The target was a thioredoxin domain-containing protein from a viral metagenome.

Target sequence: MATMYFFTSPTCSPCKAVKPVISELTEDHTNFQWINIDITADPGNITKMYKVTHVPTMVAVHNGTEVGRHSGTQLMGYFALAKRLSSTLPR

Starting binder sequence: MSLSEKEERLLAALERAAAKYKGTAEGAFYAFAARQLRRIFREGSEELKRRFLRLFEIFERPGGSPDEAAFEALMEEAARELPQ

All structures and binding outcomes described here were computational predictions, and none was measured.

The first mutant, Glu68→Asp + Glu76→Arg, was predicted to be neutral relative to the starting design, which remained the reference. Both positions lay in the binder's fourth helix. Glu68 had only grazed target Met76, whereas Asp68 rested against target Gln74. Arg76 kept the glutamate's contact with target Ala17 and also reached Ser13, but these additions brought no net gain.

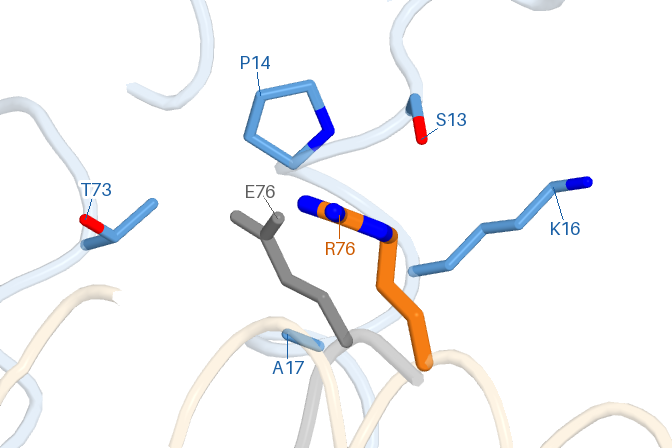
Glu76→Arg is shown near target Ser13, Ala17 and Thr73, with the old side chain in gray, the new one in orange and target residues in blue. Dashes in these pictures mark polar contacts in a single prediction; only those that persist from model to model count as bonds in the text.

Gln84→Ile was predicted to leave binding essentially unchanged. The binder's terminal glutamine had made no consistent contact, and isoleucine lay against target Pro20. A nonpolar contact at a chain end, which is often mobile, may have been worth little.

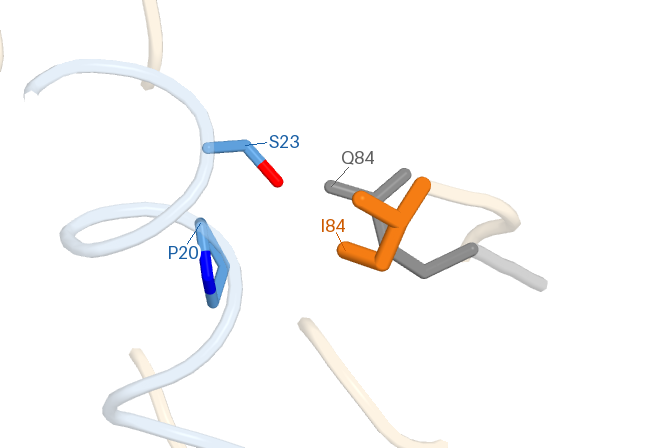
Gln84→Ile is shown with target Pro20 and Ser23.

Phe32→Tyr was predicted to weaken binding. From the binder's second helix, Phe32 had nestled among target Pro20, Val21, Glu24 and Phe79, and the mutant could not be placed reliably on the target. Tyrosine adds only a hydroxyl, so this largely nonpolar site probably lacked the room or a hydrogen-bonding partner for it.

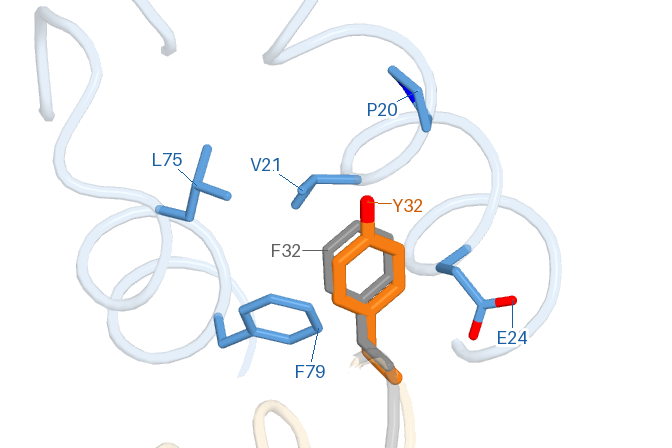
Phe32→Tyr is shown with target Pro20, Val21, Glu24 and Phe79.

Glu72→Pro was predicted to strengthen binding greatly and became the reference. In the fourth helix, Glu72 had lain along target Thr73, Gln74 and Leu75, hydrogen bonding to the backbone of the latter two. Proline kept only the Thr73 contact, while binder Met75 gained one with target Ala17. The helix may have settled more favorably, although the contacts alone did not explain so large a gain.

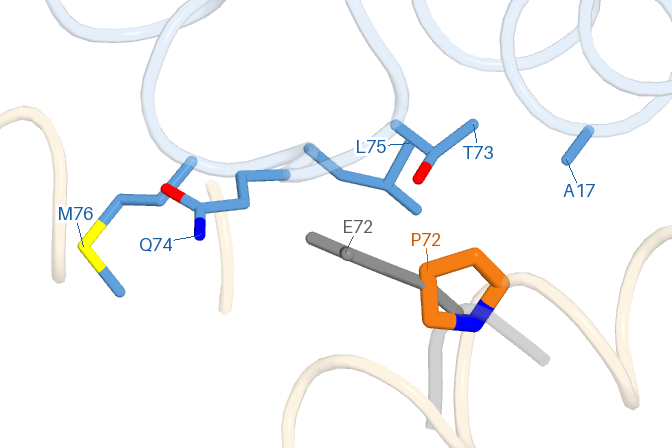
Glu72→Pro is shown with target Thr73, Gln74 and Leu75.

Phe29→Tyr + Glu76→Asp was predicted to be deleterious. Phe29, in the second helix, had touched target Leu75, Met76 and Phe79, and tyrosine lost Leu75. The shorter Asp76 still met target Ala17 but lacked the glutamate's hydrogen bond to Ser13, and binder Met75 lost its Ala17 contact. Either substitution could have been responsible.

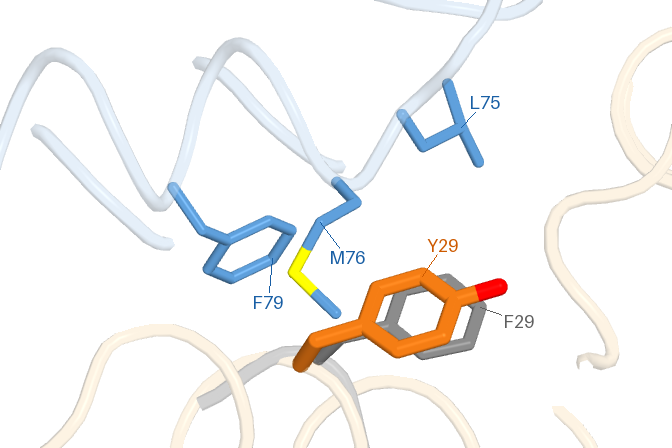
Phe29→Tyr is shown with target Leu75, Met76 and Phe79.

Ala69→Lys had no appreciable effect on predicted binding. Neither side chain at this fourth-helix position engaged the target consistently, which probably explained why a new charge was tolerated. Binder Met75 lost a contact with target Pro20 at no evident cost.

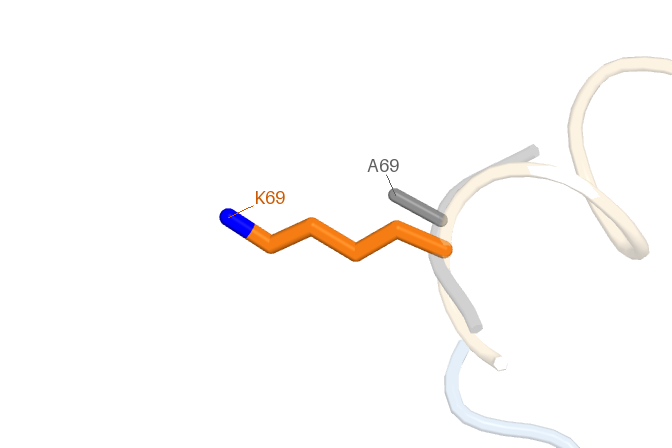
Ala69→Lys is shown, with no target residue close enough to be drawn.

Phe56→Met + Pro72→Asp + Ala79→Leu was predicted to be beneficial, and all three substitutions were carried into the new reference. Where proline had touched target Thr73, Asp72 lay against Gln74 and Leu75 and hydrogen bonded to the backbone of Leu75 and Met76. A short carboxylate is well suited to accepting such bonds from backbone amides at the start of a helix. Further along the fourth helix, Ala79 had just brushed target Lys16, whereas Leu79 rested on Ala17.

Neighboring contacts rearranged too. Binder Met75 moved from target Ala17 and Pro20 to Leu75, binder Phe71 lost that leucine, and binder Glu76 gained target Thr73 and Leu75. Position 56, in the third helix, had no stable contact before or after, so positions 72 and 79 were the likelier contributors, though their effects could not be separated.

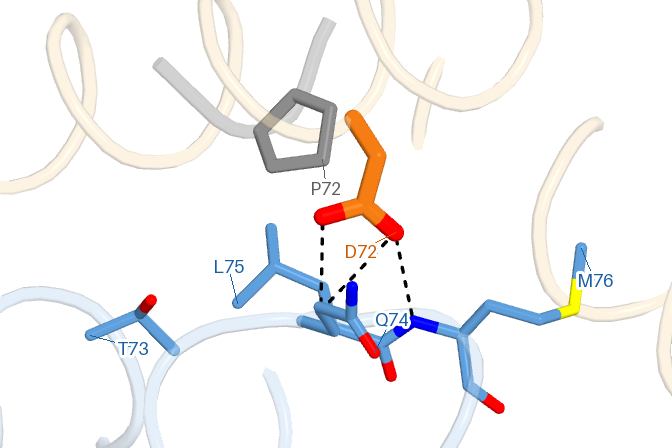
Pro72→Asp is shown with target Thr73, Gln74, Leu75 and Met76, with the old binder laid onto the new pose.

Glu76→Asp + Leu79→Tyr was predicted to weaken binding severely. Both original residues had contacted target Ala17, with Glu76 also reaching Thr73 and Leu75. The mutant yielded no trustworthy model of the complex, so its contacts could not be read. Shortening one side chain while making its neighbor bulkier and more polar may have spoiled the fit of the fourth helix.

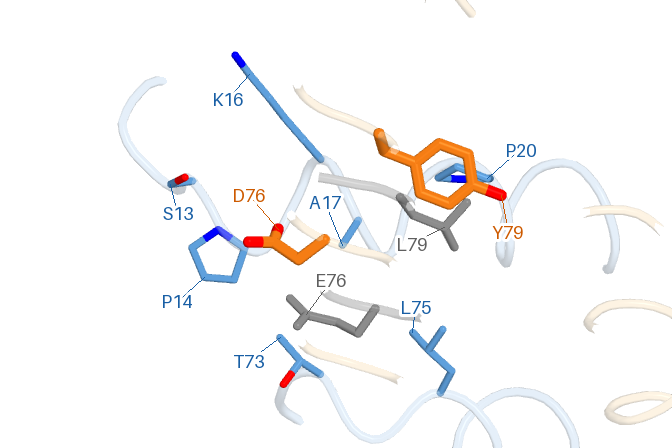
Glu76→Asp + Leu79→Tyr is shown near target Ala17, Pro20, Thr73 and Leu75.

For Phe29→Leu + Glu76→Lys + Arg80→Lys, the prediction was strongly deleterious. Leu29 still touched target Met76 and Phe79, but Lys76 lost target Ala17. Lys80, also in the fourth helix, kept none of the arginine's interactions, which had included packing with target Pro14 and Ala17 and a backbone hydrogen bond with Lys16. The binder also shifted: its Ala25 slid from target Phe79 and Ala80 to Ala82 and Lys83, and its Gly23 lost a backbone hydrogen bond with Lys83. Chemically modest changes such as arginine to lysine thus accompanied broad disruption, with no single cause identifiable.

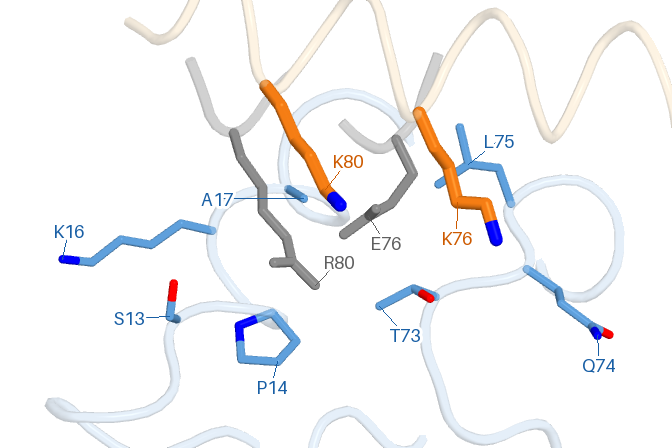
Glu76→Lys + Arg80→Lys is shown near target Pro14, Lys16, Ala17, Thr73 and Leu75.

Gly23→Asp + Leu79→Asp was predicted to weaken binding sharply, and its placement on the target was uncertain. Gly23, in the loop before the second helix, had made the backbone hydrogen bond with target Lys83, and Leu79 had covered target Ala17. Aspartate might have distorted the loop, put a charge against a nonpolar surface, or both.

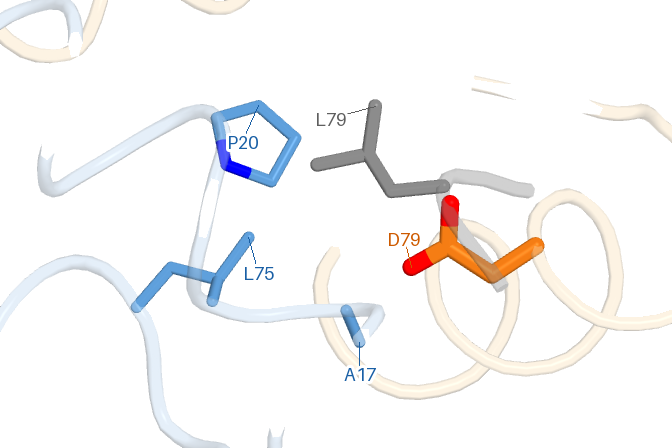
Leu79→Asp is shown with target Ala17, Pro20 and Leu75.

Lys22→Arg + Glu76→Phe was predicted to strengthen binding, and the pair was adopted as the reference. Phe76 retained the glutamate's contacts with target Ala17, Thr73 and Leu75 and extended to Pro14 and Val18. Binder Gln84 also came to rest on target Pro20. Loop position 22 formed no lasting contact as either residue, so the gain most plausibly came from an aromatic ring filling a mostly hydrophobic site, although Phe76 was not tested alone.

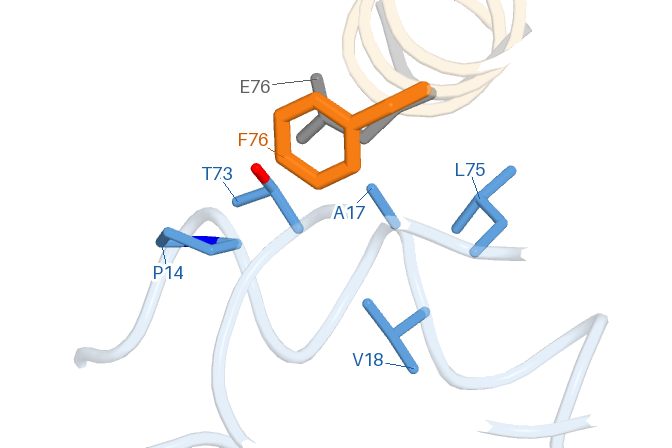
Glu76→Phe is shown with target Pro14, Ala17, Val18, Thr73 and Leu75.

Ala25→Leu + Ala28→Lys + Phe29→Lys, all in the second helix, was predicted to be highly deleterious. Leu25 added target Met76 and Lys83 to the alanine's contacts with Phe79 and Ala80. Lys28 exchanged packing against target Phe79 for a salt bridge with target Asp28, and Lys29 kept Met76 but lost Leu75 and Phe79. The hydrogen bond from binder Gly23 disappeared as well. The new contacts apparently could not compensate for the loss of nonpolar cover around target Phe79.

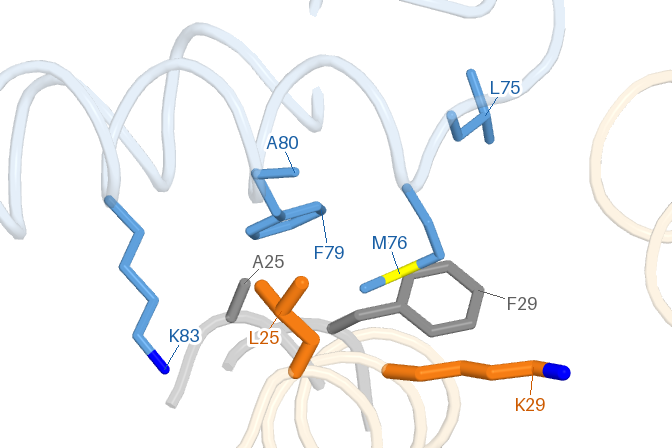
Ala25→Leu + Phe29→Lys is shown with target Leu75, Met76, Phe79, Ala80 and Lys83.

Met56→Phe + Asp67→Glu was predicted to be neutral, so the reference stood. Neither the third-helix position nor the loop position held a contact with the target in either form. That phenylalanine could return without penalty supported the view that Met56 had contributed little to the earlier gain.

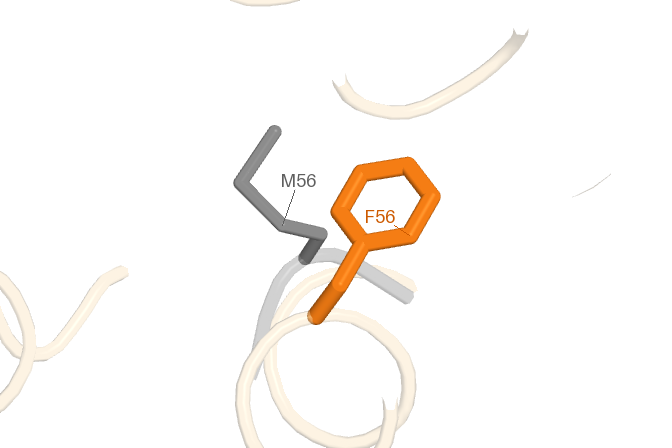
Met56→Phe is shown, with no target residue near enough to be drawn.

Leu79→Gly was predicted to weaken binding. Leucine had packed against target Ala17, whereas glycine only skimmed Lys16 and Ala17. Binder Phe29 and Met75 both lost target Leu75, and binder Gln84 lost target Pro20. This single substitution suggested that Leu79 helped seat the surrounding interface, although glycine's tendency to destabilize helices may also have mattered.

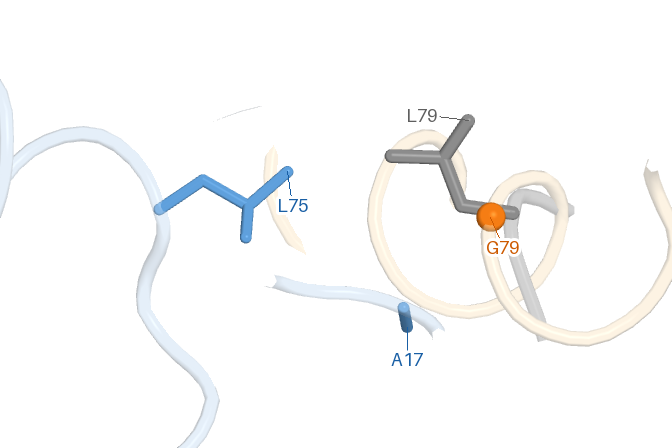
Leu79→Gly is shown with target Ala17 and Leu75.

A large loss of binding was predicted for Phe29→Val + Leu79→Phe. Val29 touched target Met76 and Phe79 but no longer reached Leu75. The binder's new Phe79 kept target Ala17 and added Pro20, while binder Asp72 lost its contact with target Gln74 and its hydrogen bond to the Met76 backbone. Shrinking one side chain and enlarging the other may have unseated this aspartate.

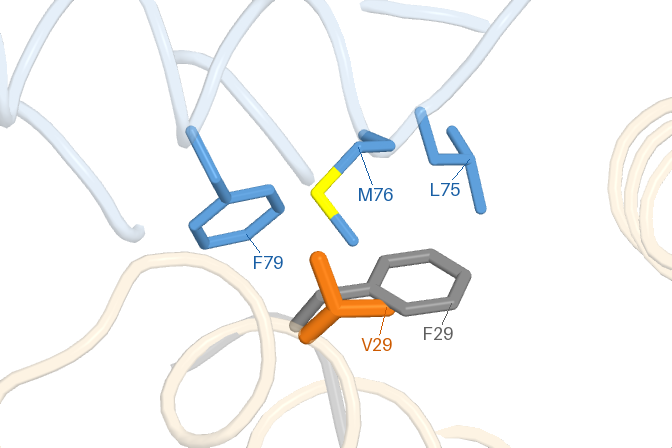
Phe29→Val is shown with target Leu75, Met76 and Phe79.

Ser2→Lys + Arg35→Lys + Met75→Leu made little difference to predicted binding and was not retained. Position 2 had no regular contact either way. Lys35, in the second helix, preserved the arginine's salt bridge with target Glu24, and leucine at binder position 75 touched the target's own Leu75 as methionine had. Although binder Phe29 lost that target leucine, keeping the charge at 35 and the nonpolar character at 75 seemed sufficient.

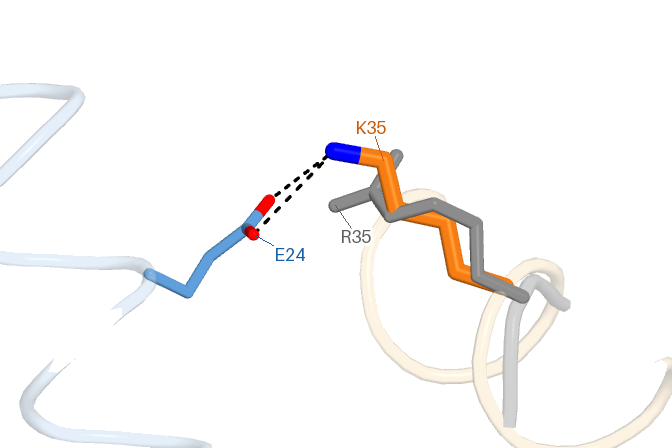
Arg35→Lys is shown with target Glu24.

Phe32→Asn + Arg80→Ile was predicted to weaken binding markedly. Asn32 hydrogen bonded to target Glu24 and still touched Phe79, but gave up Pro20 and Val21. Ile80 contacted target Ala17 as arginine had. The lost hydrophobic packing at position 32 was the likelier cause, consistent with the earlier tyrosine result, though Ile80 could not be ruled out.

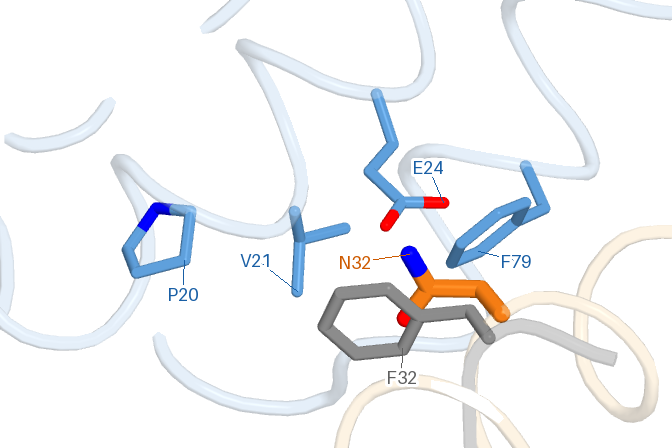
Phe32→Asn is shown with target Pro20, Val21, Glu24 and Phe79.

Phe29→Ala was predicted to be strongly deleterious. Alanine stayed in touch with target Met76 and Phe79 but lost Leu75, which binder Phe32 now contacted. Binder Asp72 lost its hydrogen bond to the target's Met76 backbone, and binder Phe76 lost target Pro14. Because this substitution was made alone, it pointed directly to the ring's importance, probably in filling space and supporting the fourth helix's contacts.

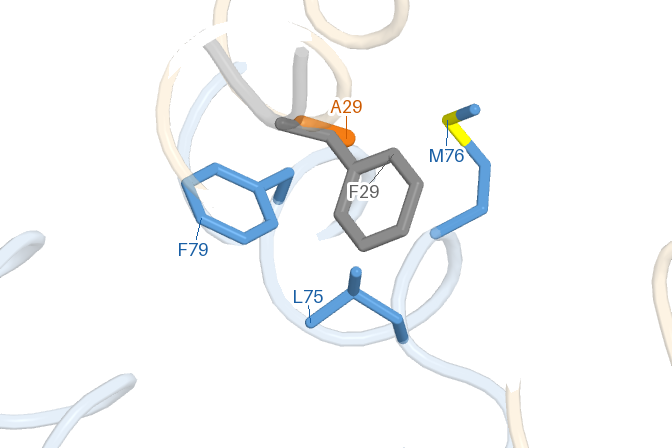
Phe29→Ala is shown with target Leu75, Met76 and Phe79.

The best design overall was therefore the reference established by Lys22→Arg + Glu76→Phe, which also carried Phe56→Met, Glu72→Asp (by way of proline) and Ala79→Leu. Its interface was modelled with confidence, and it was predicted to bind much more strongly than the starting design.

Final binder sequence: MSLSEKEERLLAALERAAAKYRGTAEGAFYAFAARQLRRIFREGSEELKRRFLRLMEIFERPGGSPDEAAFDALMFEALRELPQ

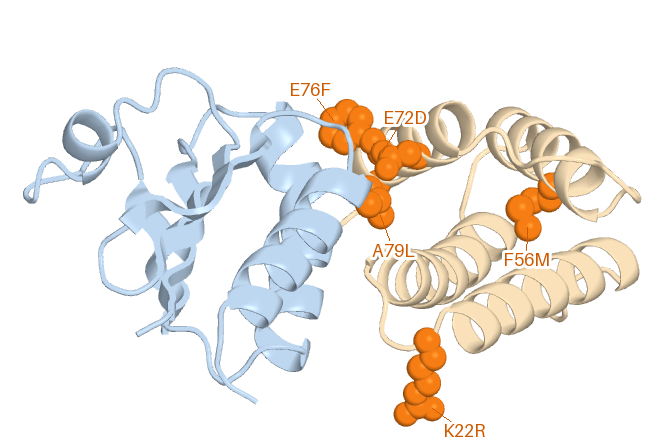
The final complex is shown with the target in pale blue, the binder in pale orange and the side chains that differ from the start as orange spheres.

Taken together, the predictions favored a binder that covered the target's nonpolar surface with two helices. The second helix needed Phe29 against target Leu75, Met76 and Phe79, and Phe32 against target Pro20, Val21, Glu24 and Phe79. Every mutant replacing either ring was predicted to weaken binding, even with tyrosine. Beside them, the favored designs kept Gly23 for the backbone hydrogen bond with target Lys83, small alanines at 25 and 28 over target Phe79, and a positive charge at 35 facing target Glu24.

On the fourth helix, the predictions favored Phe76 in the site lined by target Pro14, Ala17, Val18, Thr73 and Leu75, with leucine at 79 over Ala17 and methionine or leucine at 75. Position 72 did well with proline, or with an aspartate bonded to the target's Leu75 and Met76 backbone. Glycine at 79 was disfavored, as were combinations that put an aromatic or acidic residue there, placed lysines at 28 and 29, or replaced Arg80. Substitutions away from the interface offered no evident benefit, and a new polar contact did not appear to repay the loss of hydrophobic packing.